# Reshaping a nanobody interface on a Pullulanibacillus post-transcriptional regulator

The nanobody covered a partly greasy helical face and a neighbouring loop on its target, a post-transcriptional regulator from Pullulanibacillus (possibly just one domain of it). All structures and binding effects here, however plausible, were computed and not measured.

Target: MHTMDKPIVHGEWDKRLQDLKPFIESKLQEFRLLGLTHIKEKELWAFIKEKMEKEGKKQKKQEWHLYEVVGHIMSVSVNDYMNKIRLEMFQGEDLLTMTQELL

Starting nanobody: QVKLQQSGGGLVQPGGSLRLSCAASESNPFFLLSGWYRQAPGNQRELVATIDFLGVPSYADSVKGRFTISRDNAKNTVYLQMNNLEPGDTAVYYCNLYVFLRDGPRQGYWGQGTQVTVSS

The predicted pose of the binder on its target:
């Protein structure tokens, strides 16, 4: 299905991945030029989807226009990604969760 | 799996210095973000210092000017130089490494911890 106006159901962005892939690849090259040479496309796309998931939940958004998804891809920065990494570093894997003495 | 080997802790007098090391066993990981945390008994874990993939450091206010984080990519090692140590620096220090593995996903790893004790 290739109708440009057809909305994407929240969380189902992968159904339009073929239309989105050129934008994701462009963002990936931007990240690599800025020094994140080992980041994988799958990792970047998962991060972008995570941001859209949170945004849609906050706004109770059920559908997305293609241009809105492209806008999110184009607006994500290395700093946004590194902030996610910093948060994950603090929380860590099982060791951090096993030491959840914190409130 | 990456194994982290911490070293360099111990007992030191106030005003003294220690250098902590955290060596990764994996050959040529891509260091995305590396850091040091500390935790004293009964307290929350506290971020001490980080160094990102560009080599840009960041420090907690309580250690600025006294501690220096660095990385040696050839040795797969992150260091924390701690100068002018105070009793309030007493804690177990943990290194944390976030890396991309050559053919694997992004992963975070924690060191085993090393005790630093600054006794009056």
């Amino acid at each position: 299905m290739h109708t440009m106006d057809k909305p994407i159901v929240h969380g189902e962005w992968d159904k339009r991945l073929q239309d989105l892939k050129p934008f994701i690849e462009s963002k990936l090259q931007e990240f690599r030029l800025l020094g994140l040479t080992h980041i994988k496309e799958k990792e970047l796309w998962a991060f972008i989807k995570e941001k859209m998931e949170k945004e849609g939940k906050k706004q109770k958004k059920q559908e997305w226009h293609l241009y809105e998804v492209v806008g999110h891809i184009m607006s994500v920065s290395v700093n946004d990604y590194m902030n996610k990494i910093r948060l994950e570093m603090f929380q860590g894997e099982d060791l951090l969760t096993m030491t959840q003495e914190l409130l | 799996q990456v194994k982290l080997q911490q070293s360099g802790g111990g007992l030191v007098q106030p005003g003294g210095s220690l250098r902590l090391s955290c060596a990764a066993s994996e050959s040529n990981p891509f260091f995305l973000l590396s850091g040091w945390y500390r935790q004293a008994p009964g307290n929350q874990r506290e971020l001490v210092a980080t160094i990102d993939f560009l080599g840009v450091p960041s420090y907690a206010d309580s250690v600025k000017g006294r501690f220096t984080i660095s990385r040696d990519n050839a040795k797969n090692t992150v260091y924390l130089q701690m100068n002018n140590l105070e009793p309030g620096d007493t804690a177990v220090y943990y290194c944390n490494l976030y890396v991309f593995l050559r053919d694997g996903p992004r992963q975070g790893y924690w060191g085993q911890g090393t005790q630093v004790t600054v006794s009056s």

Numbering is sequential along each chain, with no antibody scheme. The target's helical face presented V78, Y81, M82 and I85, followed by R86, E88 and M89. The loop ran from G35 to K40, with E43 just beyond. A script chose the mutations, all in the binder, and applied each set to the best design so far, called the baseline.

## 1. L32K, F53M and N96M

This combination was predicted to impair binding, and it yielded no reliable pose. In CDR1, L32 had rested on target Y81, M82 and I85, an awkward place for lysine's charge. In CDR2, F53 had covered target G35, L36, V78 and M82, while CDR3's N96 had touched M89. Disturbing two hydrophobic contacts at once may have been too much.

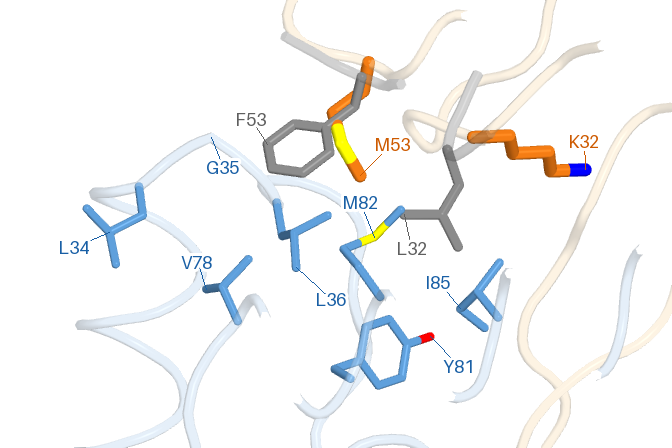
F53M and L32K near target L36, V78, Y81, M82 and I85, with old side chains gray, new ones orange and target residues blue. Throughout, dashed lines are the polar contacts of just the one model drawn; some don't hold up in repeat predictions, and the text doesn't count them.

## 2. D52E and R102P

The pair was far inferior by the score. D52 in CDR2 had only grazed target M82 and R86, and R102 in CDR3 had hardly reached K40. The variant could not be placed with confidence, and such marginal contacts did not explain why.

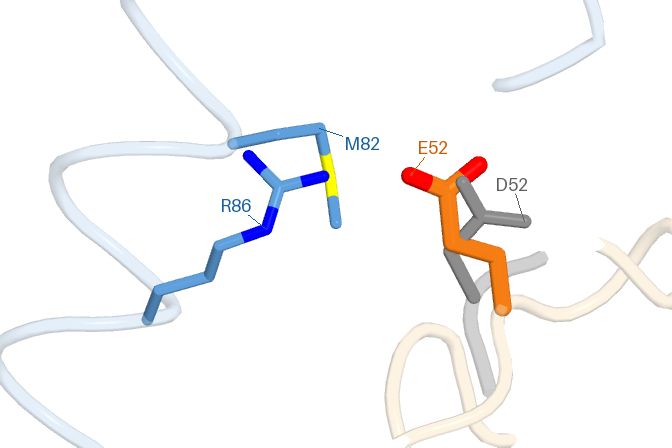
D52E beside target M82 and R86.

## 3. F30L and D52G

These mutations were expected to reduce affinity sharply, and no dependable pose emerged. The CDR1 ring of F30 had lain against target L36 and H38, where leucine offered less surface. Glycine could have loosened CDR2 and removed an acid near target R86. Neither effect was isolated.

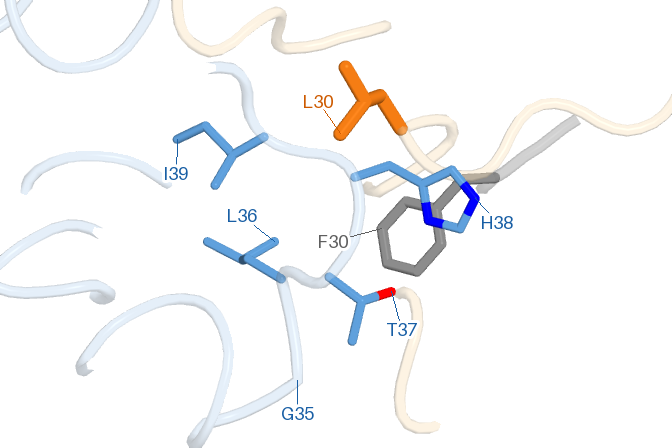
F30L beside the target loop at L36 and H38.

## 4. S34A, G35Q and F53W

Binding was predicted to be greatly impaired, with the docking left uncertain. Binder S34 and G35, in CDR1, had merely brushed target M89. Glutamine needed room that glycine never had, and tryptophan may have been too bulky for F53's place between target L36 and M82.

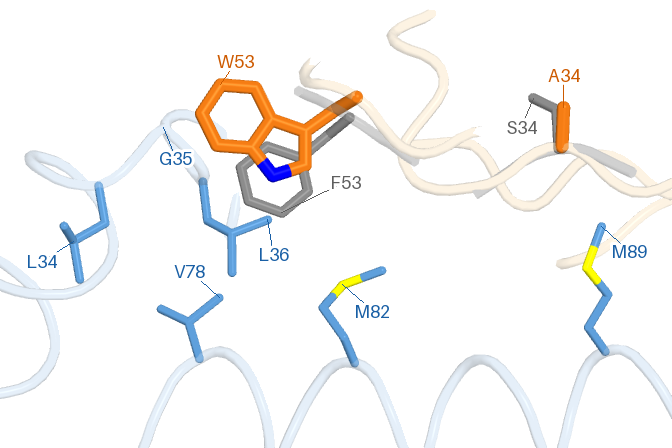
F53W and S34A with target G35, L36, V78, M82 and M89.

## 5. F30V and L33I

This CDR1 variant was superior by the score and became the baseline. V30 kept target H38 but gave up L36, while I33 met the same I85, R86 and M89 as leucine had.

The pose shifted. Binder L47, D52 and L54 gained packing on target M89, M82 and V78, respectively, while binder L32 left Y81 and I85, and N96 left M89. The two β-branched side chains may have reseated the loop favorably. Evidently position 30 did not require a ring.

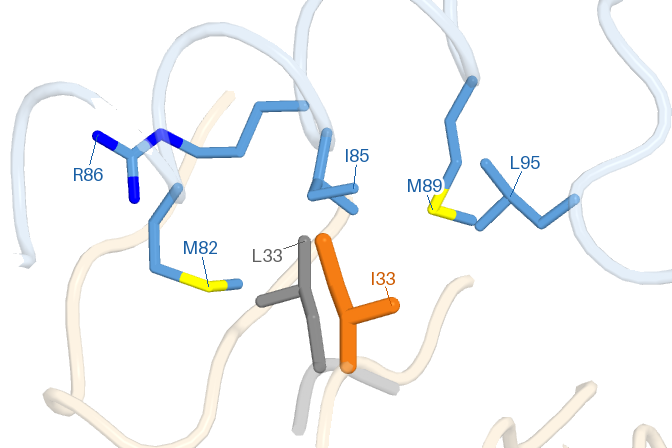
L33I among target M82, I85, R86 and M89.

## 6. T50N and L54I

Together these CDR2 mutations were expected to reduce affinity. T50 had packed against target M89 and F90, but the more polar asparagine found no steady partner. I54 retained V78 and N79 and added M82.

As the pose moved, binder Y98 and R106 reached I85, and R106 paired with E88. However, binder L47 lost M89 and F90, and D52 lost M82. Those losses may have outweighed the gains.

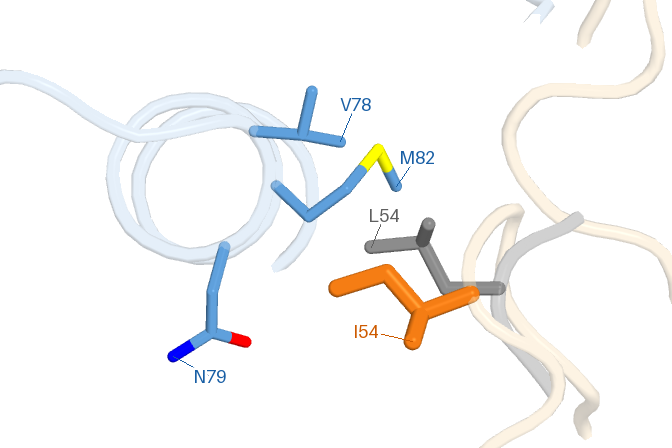
L54I against target V78, N79 and M82.

## 7. Y98F, R102P and G108K

This CDR3 set was far inferior by the score and gave no trustworthy pose. Y98 had packed on target M89, L95 and L96, and phenylalanine removed its hydroxyl. R102 had touched H38 and made a backbone hydrogen bond to K40. Lysine added bulk and charge where G108 had skimmed L96. The cause could not be assigned to any one mutation.

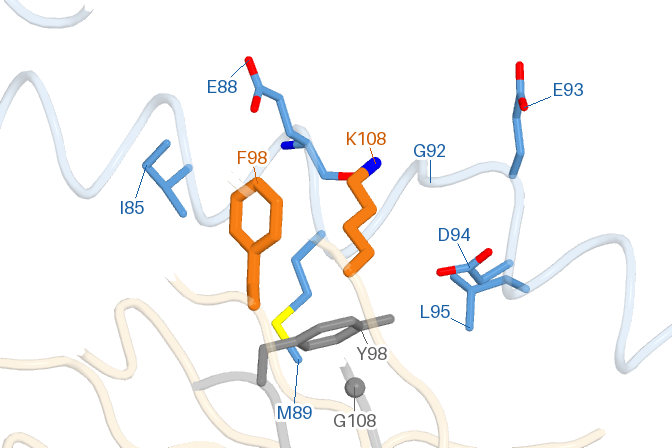
Y98F and G108K near target I85, E88, M89 and L95.

## 8. F100M, R102P and R106N

These CDR3 mutations were predicted to improve binding and were carried forward. F100 had touched target L36 and H38, and M100 also reached I39 and Y81. Its flexible chain plausibly fitted better between loop and helix. P102 kept H38 but lost the backbone bond to K40, and N106 replaced arginine's salt bridge to E43 with a hydrogen bond, giving up the contacts with Y81 and T99.

In the shifted pose, binder N28 gained a backbone hydrogen bond to H38 and Y98 met I85, while L47 and T50 left M89 and D52 left M82. Proline at 102, present in two unsuccessful variants, was acceptable in this setting.

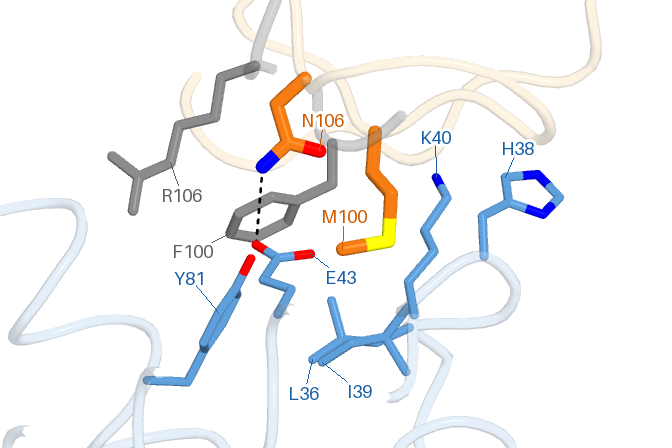
F100M and R106N with target L36, H38, I39, E43 and Y81.

## 9. D52E, V56T and P57T

Affinity was expected to be enhanced, so this CDR2 variant became the baseline. D52 already formed a salt bridge with target R86. Glutamate, one methylene longer, kept it and also packed against the arginine. Positions 56 and 57 had no steady target contact before or after, making E52 the likeliest contributor, though indirect effects remained possible. The baseline now held both mutations from trial 2, a reminder that the rest of the sequence mattered.

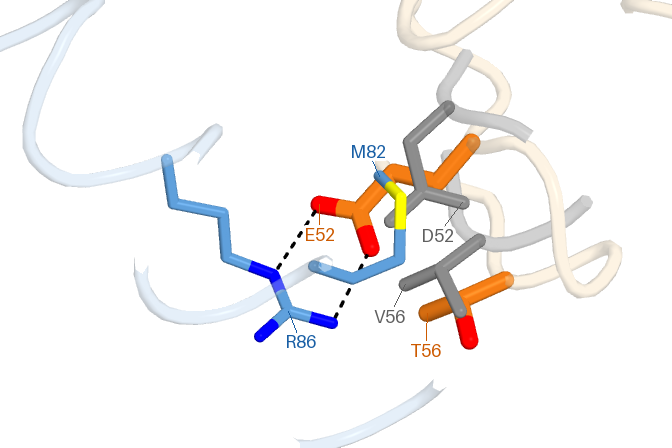
D52E and V56T, with target M82 and R86.

## 10. E52W, F53Q and M100F

The prediction was severely impaired binding, without a credible pose. Tryptophan removed the charge partner of target R86, and glutamine put a polar amide into F53's hydrophobic site. Phenylalanine had worked at 100 in earlier baselines, so the CDR2 mutations were the stronger suspects.

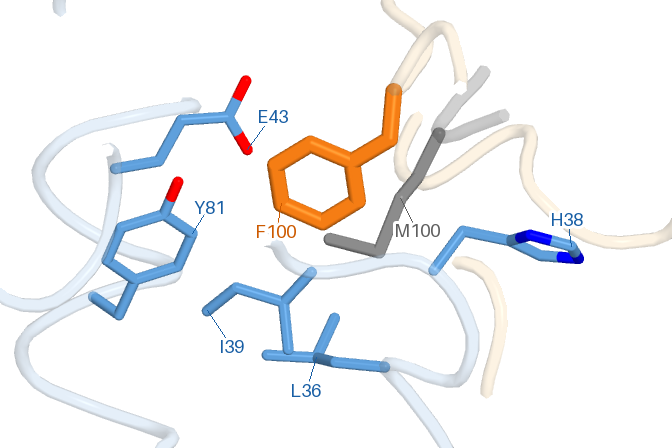
M100F among target L36, H38, I39 and Y81.

## 11. N28Q, L32V and Y98W

By the score, this variant was far inferior. In CDR1, Q28 preserved the backbone bond to target H38, and V32 extended from I85 to M82, R86 and M89. W98 lay on M89, F90 and L95, losing tyrosine's packing on I85 and its hydrogen bond to E88.

The pose changed: binder N106 gained M89, but I33 lost I85 and M89, and E52 stopped packing on R86. The new contacts apparently failed to compensate for those displaced.

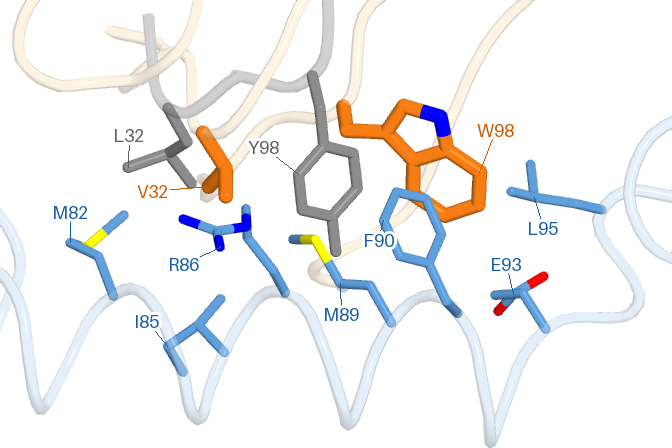
Y98W and L32V near target M82, I85, R86, M89, F90 and L95.

## 12. E52D and M100I

A large reduction in affinity was expected from this pair. D52 kept the salt bridge but packed on target M82 instead of R86. I100 held H38 and I39 while losing L36 and Y81, and framework W110 picked up target M98. Both side chains had become shorter, and the lost reach probably mattered.

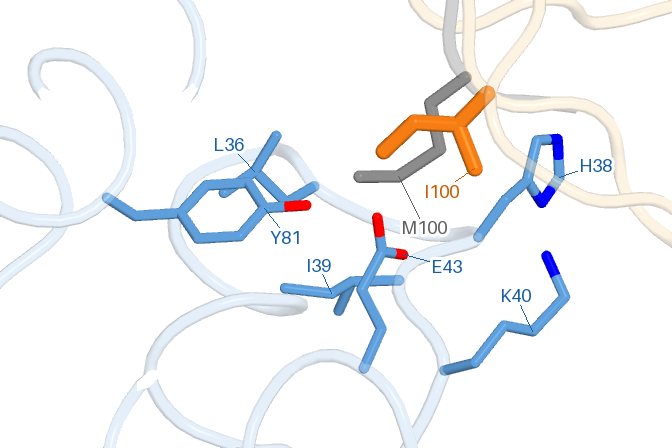
M100I with target L36, H38, I39 and Y81.

## 13. N28Q and M100V

These mutations were predicted to impair binding heavily. Q28 again kept its backbone bond to target H38. In a shifted pose, V100 touched only H38, abandoning L36, I39 and Y81. Together with trial 12, this suggested that short, β-branched residues could not span the site, although neither was tested alone.

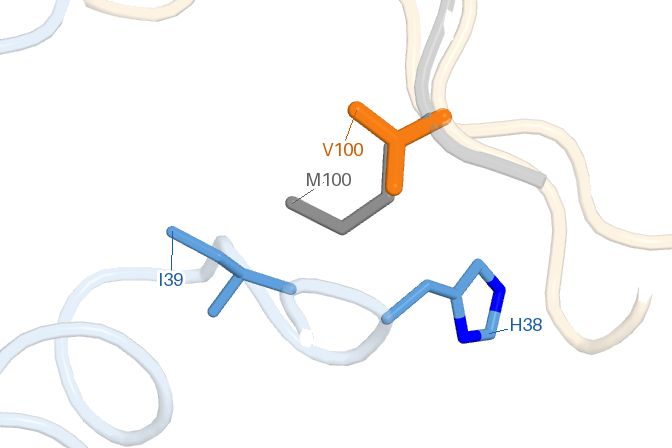
M100V beside target H38 and I39.

## 14. N28G, Y98M and L101F

The trio was far inferior by the score, and its placement was unresolved. Methionine could not reproduce Y98's hydrogen bond to target E88. Binder N28 and CDR3's L101 had made backbone bonds to H38 and K40, so their replacement may have acted through loop shape.

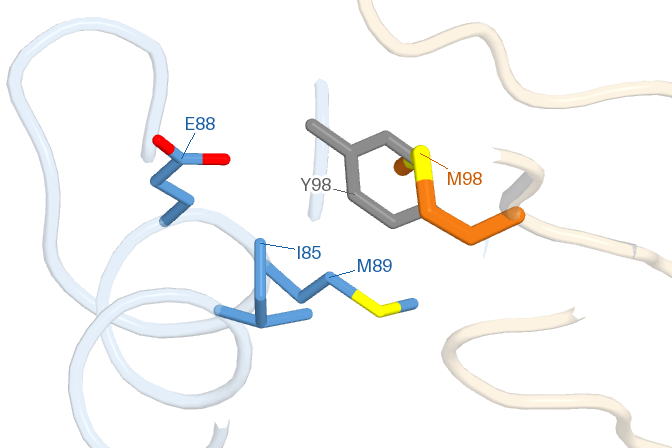
Y98M near target I85, E88 and M89.

## 15. N28L, L32I and L101Y

Affinity was expected to be much reduced, and no convincing pose was found. Isoleucine moved the branch point of a side chain resting on target I85. The other mutations altered the residues making backbone bonds to H38 and K40. Those contacts alone did not explain so large a drop.

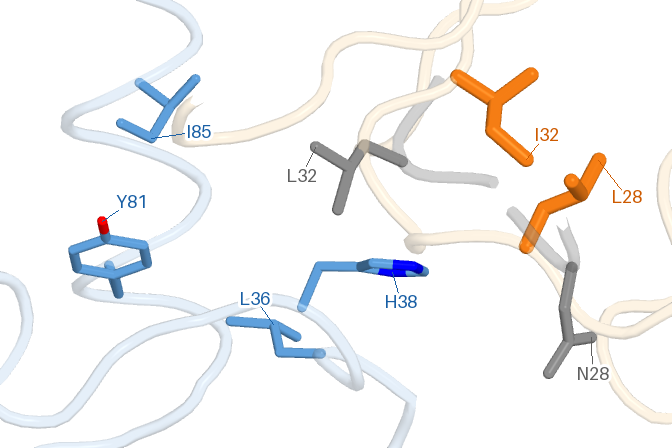
L32I and N28L with target L36, H38, Y81 and I85.

## 16. L54Y, Y98T and N106Y

This set was predicted to impair binding badly, leaving the pose in doubt. Large rings replaced L54, which had packed on target V78 and N79, and N106, which in this baseline hydrogen-bonded to E43 and Y81. Threonine was probably too short to cover I85 and M89 and reach E88 as Y98 had.

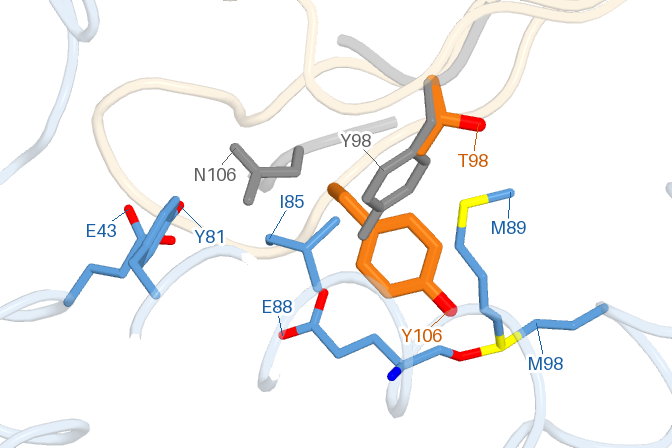
N106Y and Y98T near target E43, Y81, I85, E88 and M89.

## What the predictions favor on this target

The best design came from trial 9 and carried F30V, L33I, D52E, V56T, P57T, F100M, R102P and R106N. It was far superior to the start by the score, with a confidently modelled interface.

Final nanobody: QVKLQQSGGGLVQPGGSLRLSCAASESNPVFLISGWYRQAPGNQRELVATIEFLGTTSYADSVKGRFTISRDNAKNTVYLQMNNLEPGDTAVYYCNLYVMLPDGPNQGYWGQGTQVTVSS

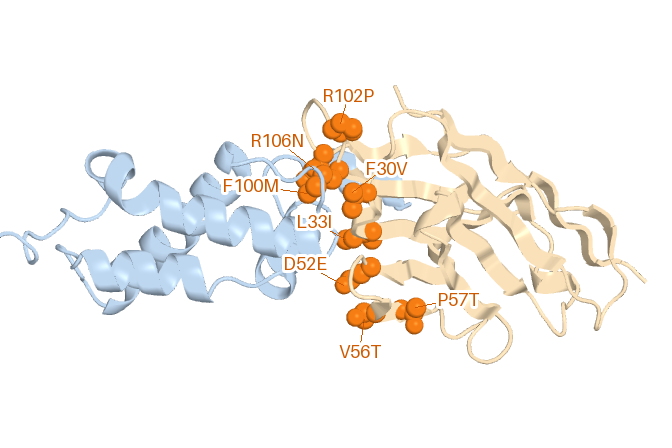
The final complex, with the target pale blue, the binder pale orange and side chains that differ from the start as orange spheres.

The predictions favored hydrophobic cover along the target helix: binder L32 on I85, I33 across M82, I85, R86 and M89, and L54 on V78 and N79. Two residues bridged helix and loop, an aromatic F53 and a long, flexible M100.

Around these, the models preferred polar partners with suitable reach: binder E52 for target R86, Y98 for E88 (its ring covering I85 and M89), and N106 for E43 and Y81. At the target loop, compact V30 and P102 packed on H38, while binder N28, L101 and G104 made backbone hydrogen bonds to H38 or K40.

Mutations were always grouped, so the cautions are inferences. The predictions argued against charge at binder position 32, short branched residues at 100, losing the acid at 52, and replacing F53 or Y98, which fared worse in every combination tried.